The starting design is an antibody Fv modelled against a putative SPP1-family phage head-tail adaptor from Aurantimonadaceae, with its loops spread over a patch of strands and a short helix. Every gain, loss and tie described here is a computational estimate rather than a measurement, and so is every structure.

The target sequence: MPNAGSLKERIAFDAPVMSRDEYGGTVIGWEERTSCRAGLQYRNGGEQVMADRLSGTQTAVITVRRSSATAIITPQWRARDVRSGTIYNIREVRLPPDDPSVVEIMAQSGVAV

The starting design: VH: EVQLVESGGGLVQPGKSLKLSCEASGFDFDDYGMHWVRQAPGRGLESVAYINDDGSTIKYADAVKGRFTVSRDNAKNLLFLQMNILKSEDTAMYYCARDQNGLDYWGQGTMVTVSS VL: DIQMTQSPSSLPASLGDRVTINCQASQDINIYLNWYQQKPGKAPKLLIYYADKLADGVPSRFSGSGSGRDSSFTISSLESEDIGSYYCQQVYNMIQTFGPGTKLEIK

Binder residues carry the prefix H: for the heavy chain or L: for the light chain, and target residues have no prefix. Numbering runs sequentially along each chain.

The heavy chain supplies most of the contacts. H:D31 forms salt bridges with R37 and R65, while H:D53 and H:D54 pair with R10. The CDR-H2 loop lies along the strand from T34 to R37, and CDR-H3 reaches R66, S68 and P100. On the light chain, L:Y32 and L:Y50 rest against the helix at I72 and A71, and CDR-L3 hydrogen bonds to R33 and S68. Each round makes a mutation in the working design, meaning the best one so far.

The first round tries H:Y50L, and computed binding goes down. This CDR-H2 tyrosine only grazes T34 and A69, yet the leucine variant cannot be placed reliably on the target. Such light contacts do not explain the drop, although the ring may help support the surrounding loops. The tyrosine stays.

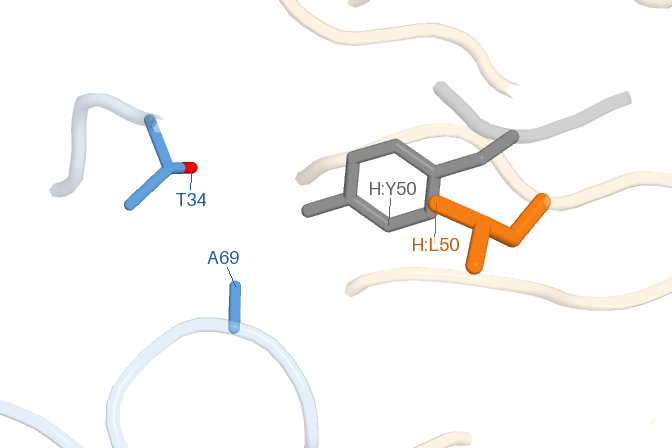
H:Y50L beside T34 and A69, with the old side chain in gray, the new one in orange and target residues in blue. The close-ups each come from a single predicted structure, whose polar contacts are dashed; some don't hold up in repeat predictions, and the text doesn't count them.

H:N101L, in CDR-H3, ranks about level with the working design. The asparagine lies against R66 and hydrogen bonds to the backbone of P100. Leucine keeps the R66 contact but has no polar group for that bond, and H:Y32 also loses its hydrogen bond to R65. These bonds seem to add little net benefit here, but the mutation offers no advantage and is set aside.

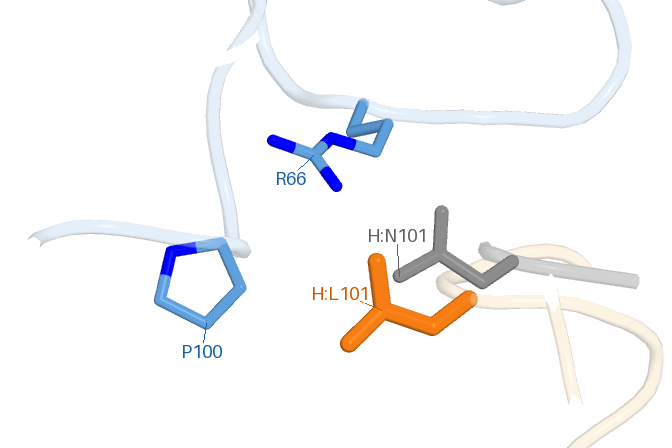
H:N101L with target residues R66 and P100.

With H:Y32D, in CDR-H1, computed binding is essentially unchanged. The tyrosine packs against R65 and hydrogen bonds to it, whereas aspartate makes a salt bridge. Meanwhile, neighbouring H:D31 loses its own bridge to R65. The new charge appears to take over an existing pairing instead of adding to it, and H:Y32 is retained.

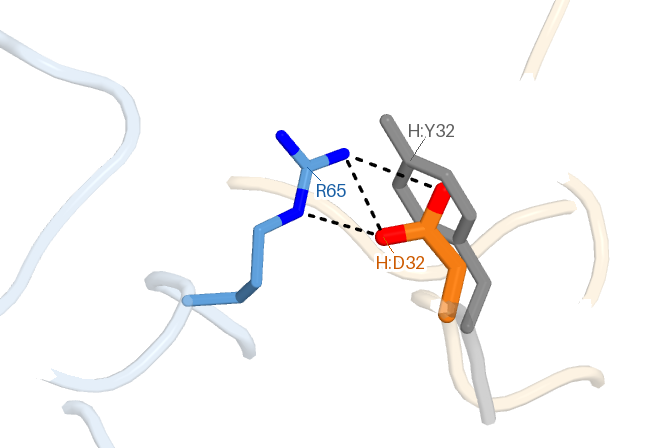
H:Y32D next to target residue R65.

Next comes H:N52Y, which ranks far lower. The original CDR-H2 asparagine hydrogen bonds to the backbone of S35, and with tyrosine there is no dependable model of the complex. A short amide suits a close approach to a strand's backbone, so a large ring probably both removes the bond and crowds the site. The mutation is dropped.

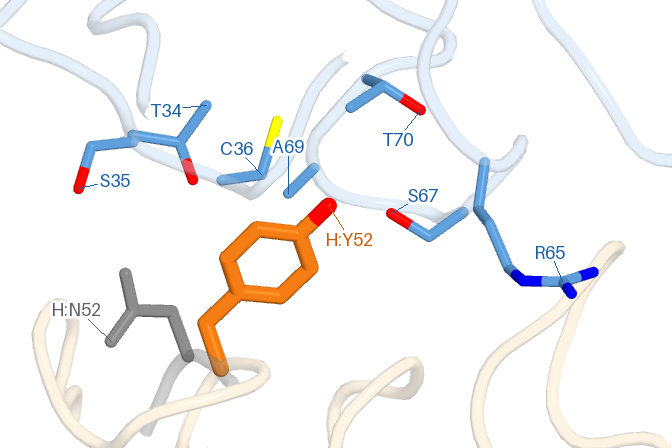
H:N52Y among T34, S35, C36 and nearby target residues.

H:D99N underperforms in silico by a wide margin. This CDR-H3 aspartate sits against S68, hydrogen bonding to both its backbone and its side chain. The variant's position on the target is uncertain. Asparagine is almost the same size, but it lacks the charge and replaces an accepting oxygen with a donor, which suggests that the site depends on the carboxylate itself. Aspartate remains.

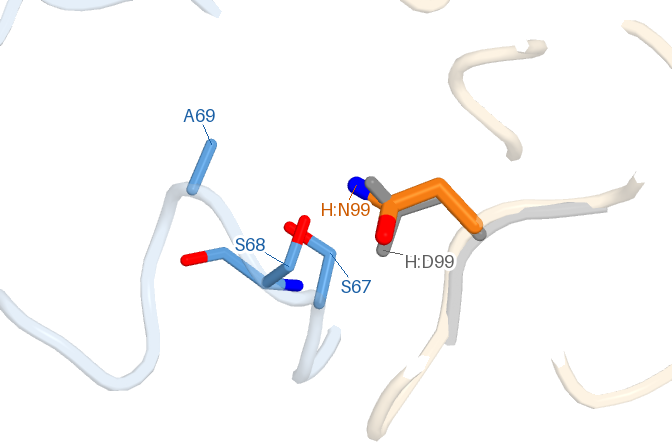
H:D99N laid onto the working design's pose, near S67, S68 and A69.

Back in CDR-H1, H:D31S leaves the ranking about where it was. Serine gives up the salt bridges to R37 and R65, but it still packs against R65 and hydrogen bonds to it through its own backbone. Salt bridges can be worth less than they look, since charged groups must shed water to pair, and that may apply here. The working design keeps H:D31.

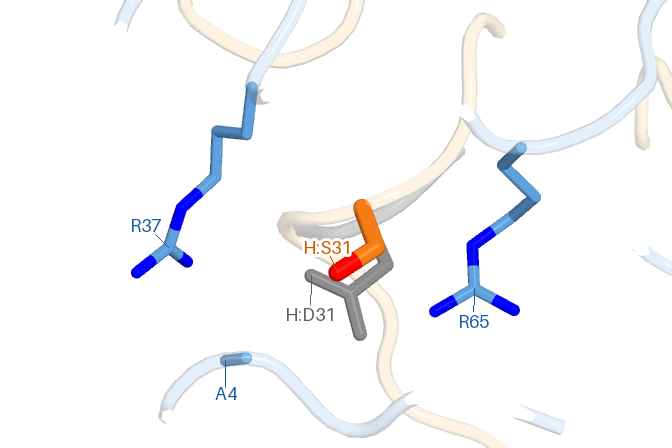
H:D31S with A4, R37 and R65 of the target.

Computed binding goes down sharply with H:D99T. Where aspartate holds the backbone and hydroxyl of S68, threonine yields no trustworthy placement. It is polar, but also neutral, branched and shorter in reach. Taken with the asparagine result, this implies that polarity alone cannot stand in for the carboxylate, and the mutation is discarded.

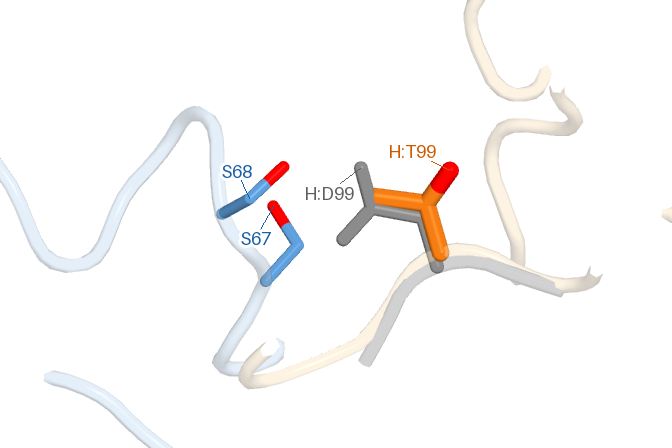
H:D99T overlaid on the working design's pose, beside S67 and S68.

L:I95P, in CDR-L3, makes no real difference to computed binding. Neither isoleucine nor proline keeps a consistent contact with the target. Proline restricts the backbone, but the loop seems to accept that without profiting from it, so isoleucine stays.

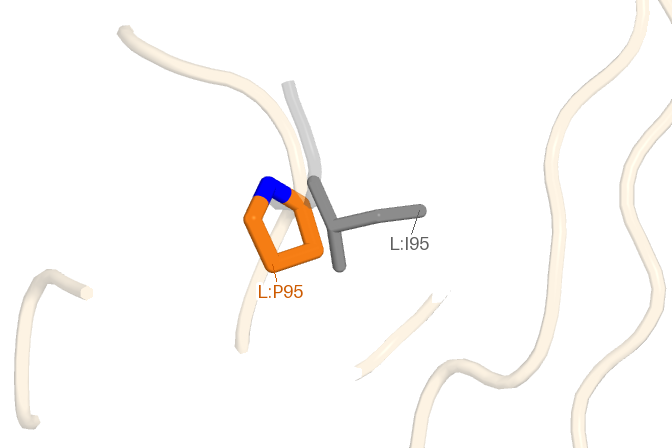
L:I95P, with no target residue close enough to be drawn.

One position along, L:Q96L outperforms the working design in silico. Glutamine hydrogen bonds to S68, while leucine packs against it. The surroundings adjust too: L:M94 now meets S68, L:Y32 meets A71 and H:Q100 meets R65, although H:N101 stops packing against R66. With H:D99 already serving the polar groups of S68, a nonpolar neighbour may be more useful than another hydrogen bond partner. L:Q96L is carried forward.

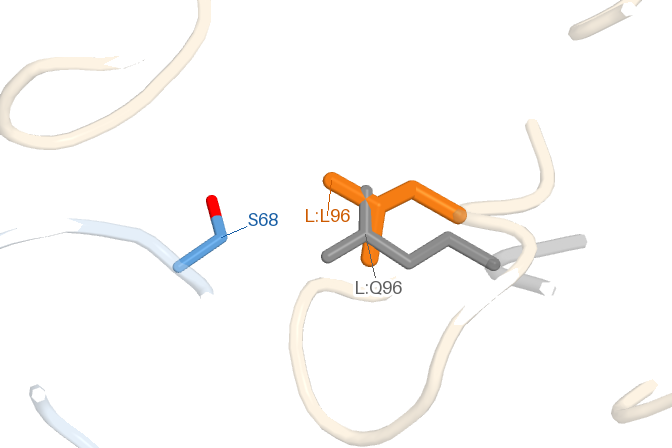
L:Q96L next to target residue S68.

At the same position, L:L96V ranks lower. Valine is a carbon shorter and only brushes S68, where leucine sits snugly. New packing of H:D99 on S67 and H:N101 on R66 does not make up the difference. The position appears to need reach as well as nonpolar character, and leucine is kept.

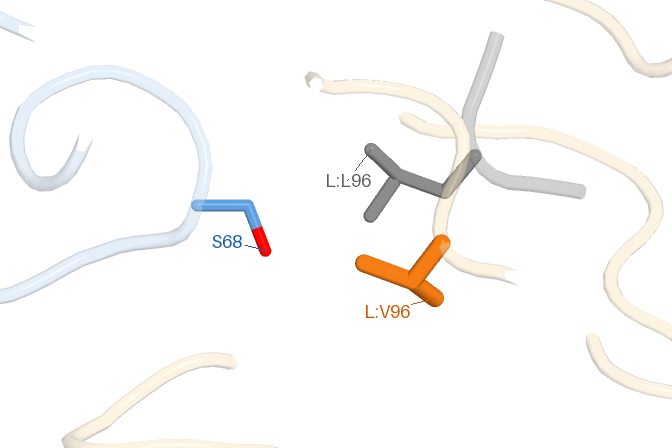
L:L96V next to target residue S68.

H:D99T is tried again, now with L:L96 in place, and it ranks far below the working design. Aspartate still bonds to the backbone and side chain of S68 in this background, and the threonine variant again has no reliable pose. The added packing nearby apparently cannot replace those bonds, so H:D99 stays.

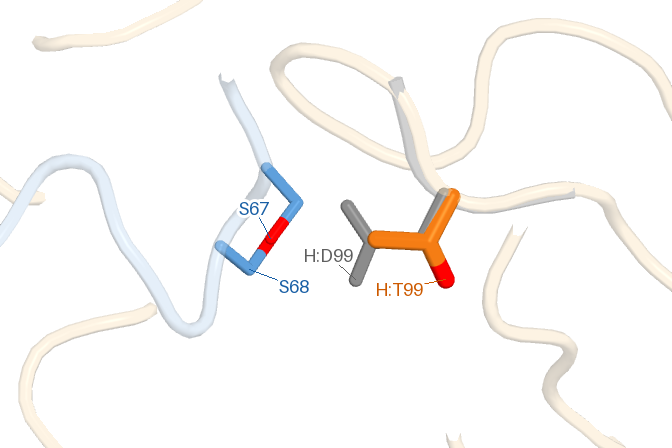
H:D99T laid onto the pose of the design carrying L:L96, with S67 and S68.

With H:G33Y, in CDR-H1, computed binding goes up. Glycine has no side chain and makes no lasting target contact. Tyrosine packs against T34, C36, S67 and A69, and it hydrogen bonds to T34 and the backbone of S35. Elsewhere, H:D99 gains packing on S67, while H:Q100 trades its packing on R65 for a hydrogen bond and comes to rest against S101. The likely explanation is that the ring fills an empty space between strand and helix while its hydroxyl finds polar partners. H:G33Y joins the working design.

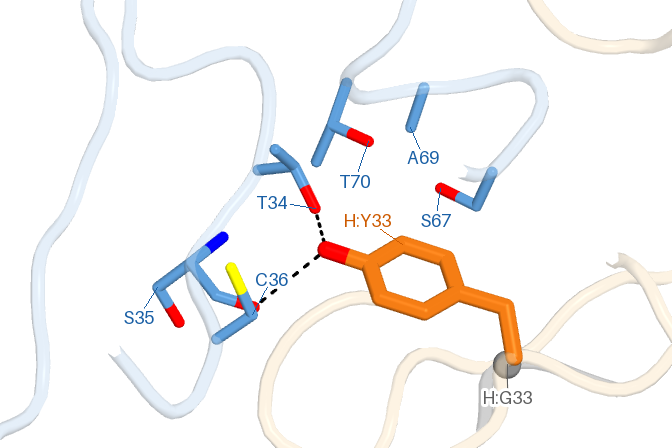
H:G33Y among T34, S35, C36, S67, A69 and T70.

L:V91F, in CDR-L3, ranks higher. Valine hardly reaches S68 and I72, whereas phenylalanine packs against both, giving the nonpolar I72 a broad surface to lean on. In exchange, L:Y32 loses its packing and hydrogen bond with A71, and L:N93 loses its hydrogen bond to R33. The fuller packing seems to outweigh those losses, and the mutation is adopted alongside L:Q96L and H:G33Y.

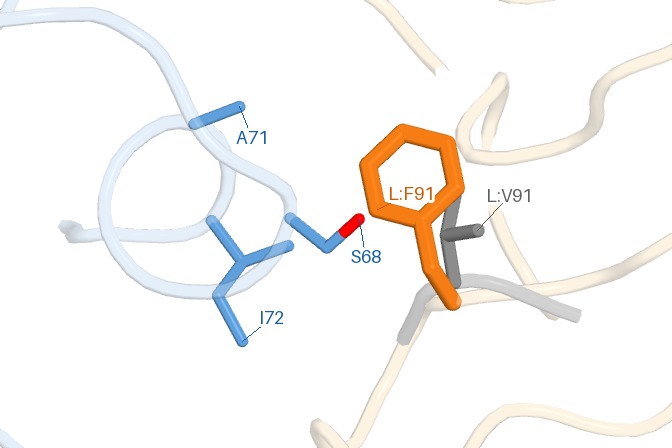
L:V91F with target residues S68, A71 and I72.

Computed binding holds steady with H:T57S, in CDR-H2. Threonine packs against T34, while serine, lacking the methyl group, only skims R33, T34 and S35. That small contact evidently counts for little in the prediction. Threonine is retained.

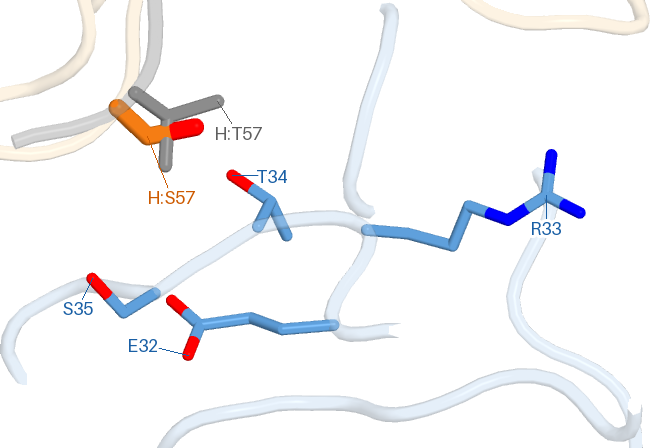
H:T57S beside the target strand from E32 to S35.

L:Y50F, in CDR-L2, performs about the same in silico. Tyrosine rests against R66 and A71, and phenylalanine against A71 and the target's L95. The ring keeps its place on the helix either way, so the hydroxyl looks dispensable. The working design is unchanged.

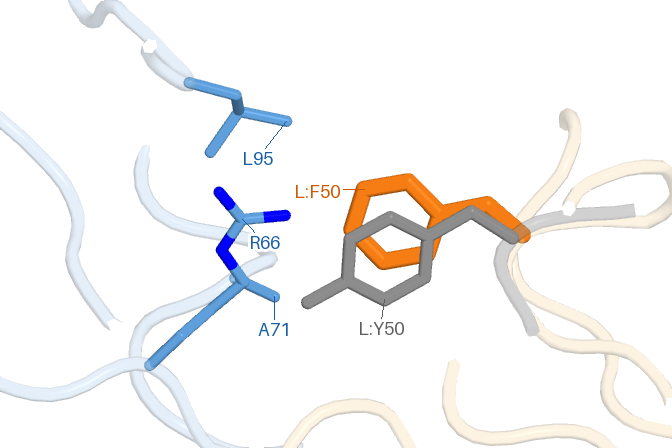
L:Y50F with R66, A71 and L95 of the target.

H:D31W roughly ties with the working design. Aspartate packs against A4 and R65 and forms salt bridges with R37 and R65. Tryptophan loses the bridges but spreads across P2, N3, A4, R37 and R65. Since serine was also neutral here, the position seems tolerant, and a wider footprint does not by itself raise computed binding. Aspartate stays.

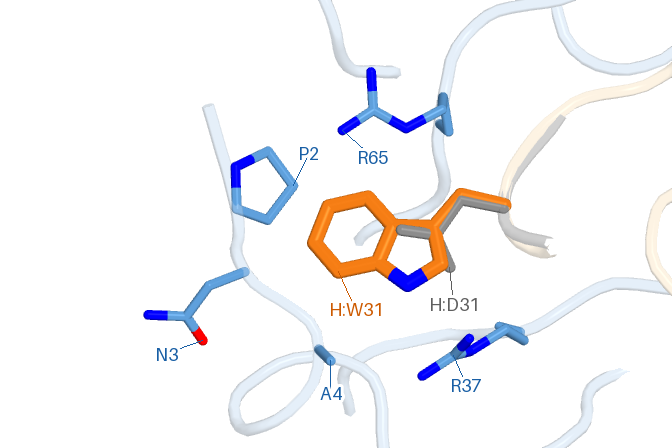
H:D31W near P2, N3, A4, R37 and R65.

L:N93L, in CDR-L3, has little effect on the ranking. By this stage the asparagine only grazes I72, and leucine makes similarly faint contact with R33. H:N101 also loses a hydrogen bond to R66. The leucine probably has too little surface within reach to bury itself against, and it is not kept.

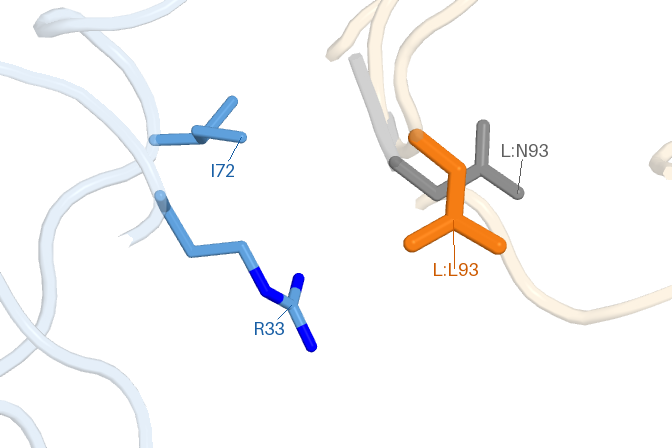
L:N93L with target residues R33 and I72.

The best design overall combines H:G33Y, L:V91F and L:Q96L. It ranks far higher than the start, and its interface is predicted with confidence.

Its sequence: VH: EVQLVESGGGLVQPGKSLKLSCEASGFDFDDYYMHWVRQAPGRGLESVAYINDDGSTIKYADAVKGRFTVSRDNAKNLLFLQMNILKSEDTAMYYCARDQNGLDYWGQGTMVTVSS VL: DIQMTQSPSSLPASLGDRVTINCQASQDINIYLNWYQQKPGKAPKLLIYYADKLADGVPSRFSGSGSGRDSSFTISSLESEDIGSYYCQQFYNMILTFGPGTKLEIK

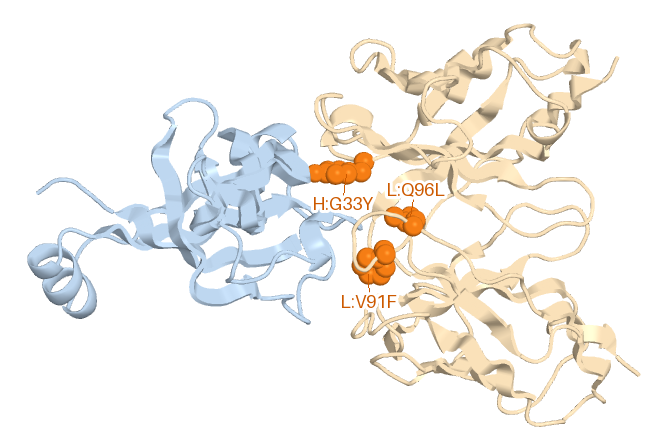
The whole final complex, with the target in pale blue, the binder in pale orange and side chains that differ from the start as orange spheres.

Against this target, the predictions favor a binder that satisfies the polar groups of S68 and then packs closely around it. That means aspartate at H:99, a nonpolar side chain with leucine's reach at L:96, and phenylalanine at L:91 to span S68 and I72. Along the T34 to C36 strand, they favor tyrosine at H:33, which packs across to S67 and A69 while hydrogen bonding to the strand, and a compact asparagine at H:52 for the S35 backbone. The acidic H:D30, H:D53 and H:D54 complement R37 and R10 in the final model, although no round tests their contribution.

There is more freedom at H:31, H:32, H:57, H:101, L:50, L:93 and L:95, where the mutations tried leave computed binding about the same. The changes to avoid, by these predictions, are a neutral substitute for H:D99, a bulky ring at H:52, leucine in place of H:Y50, and a shorter side chain at L:96.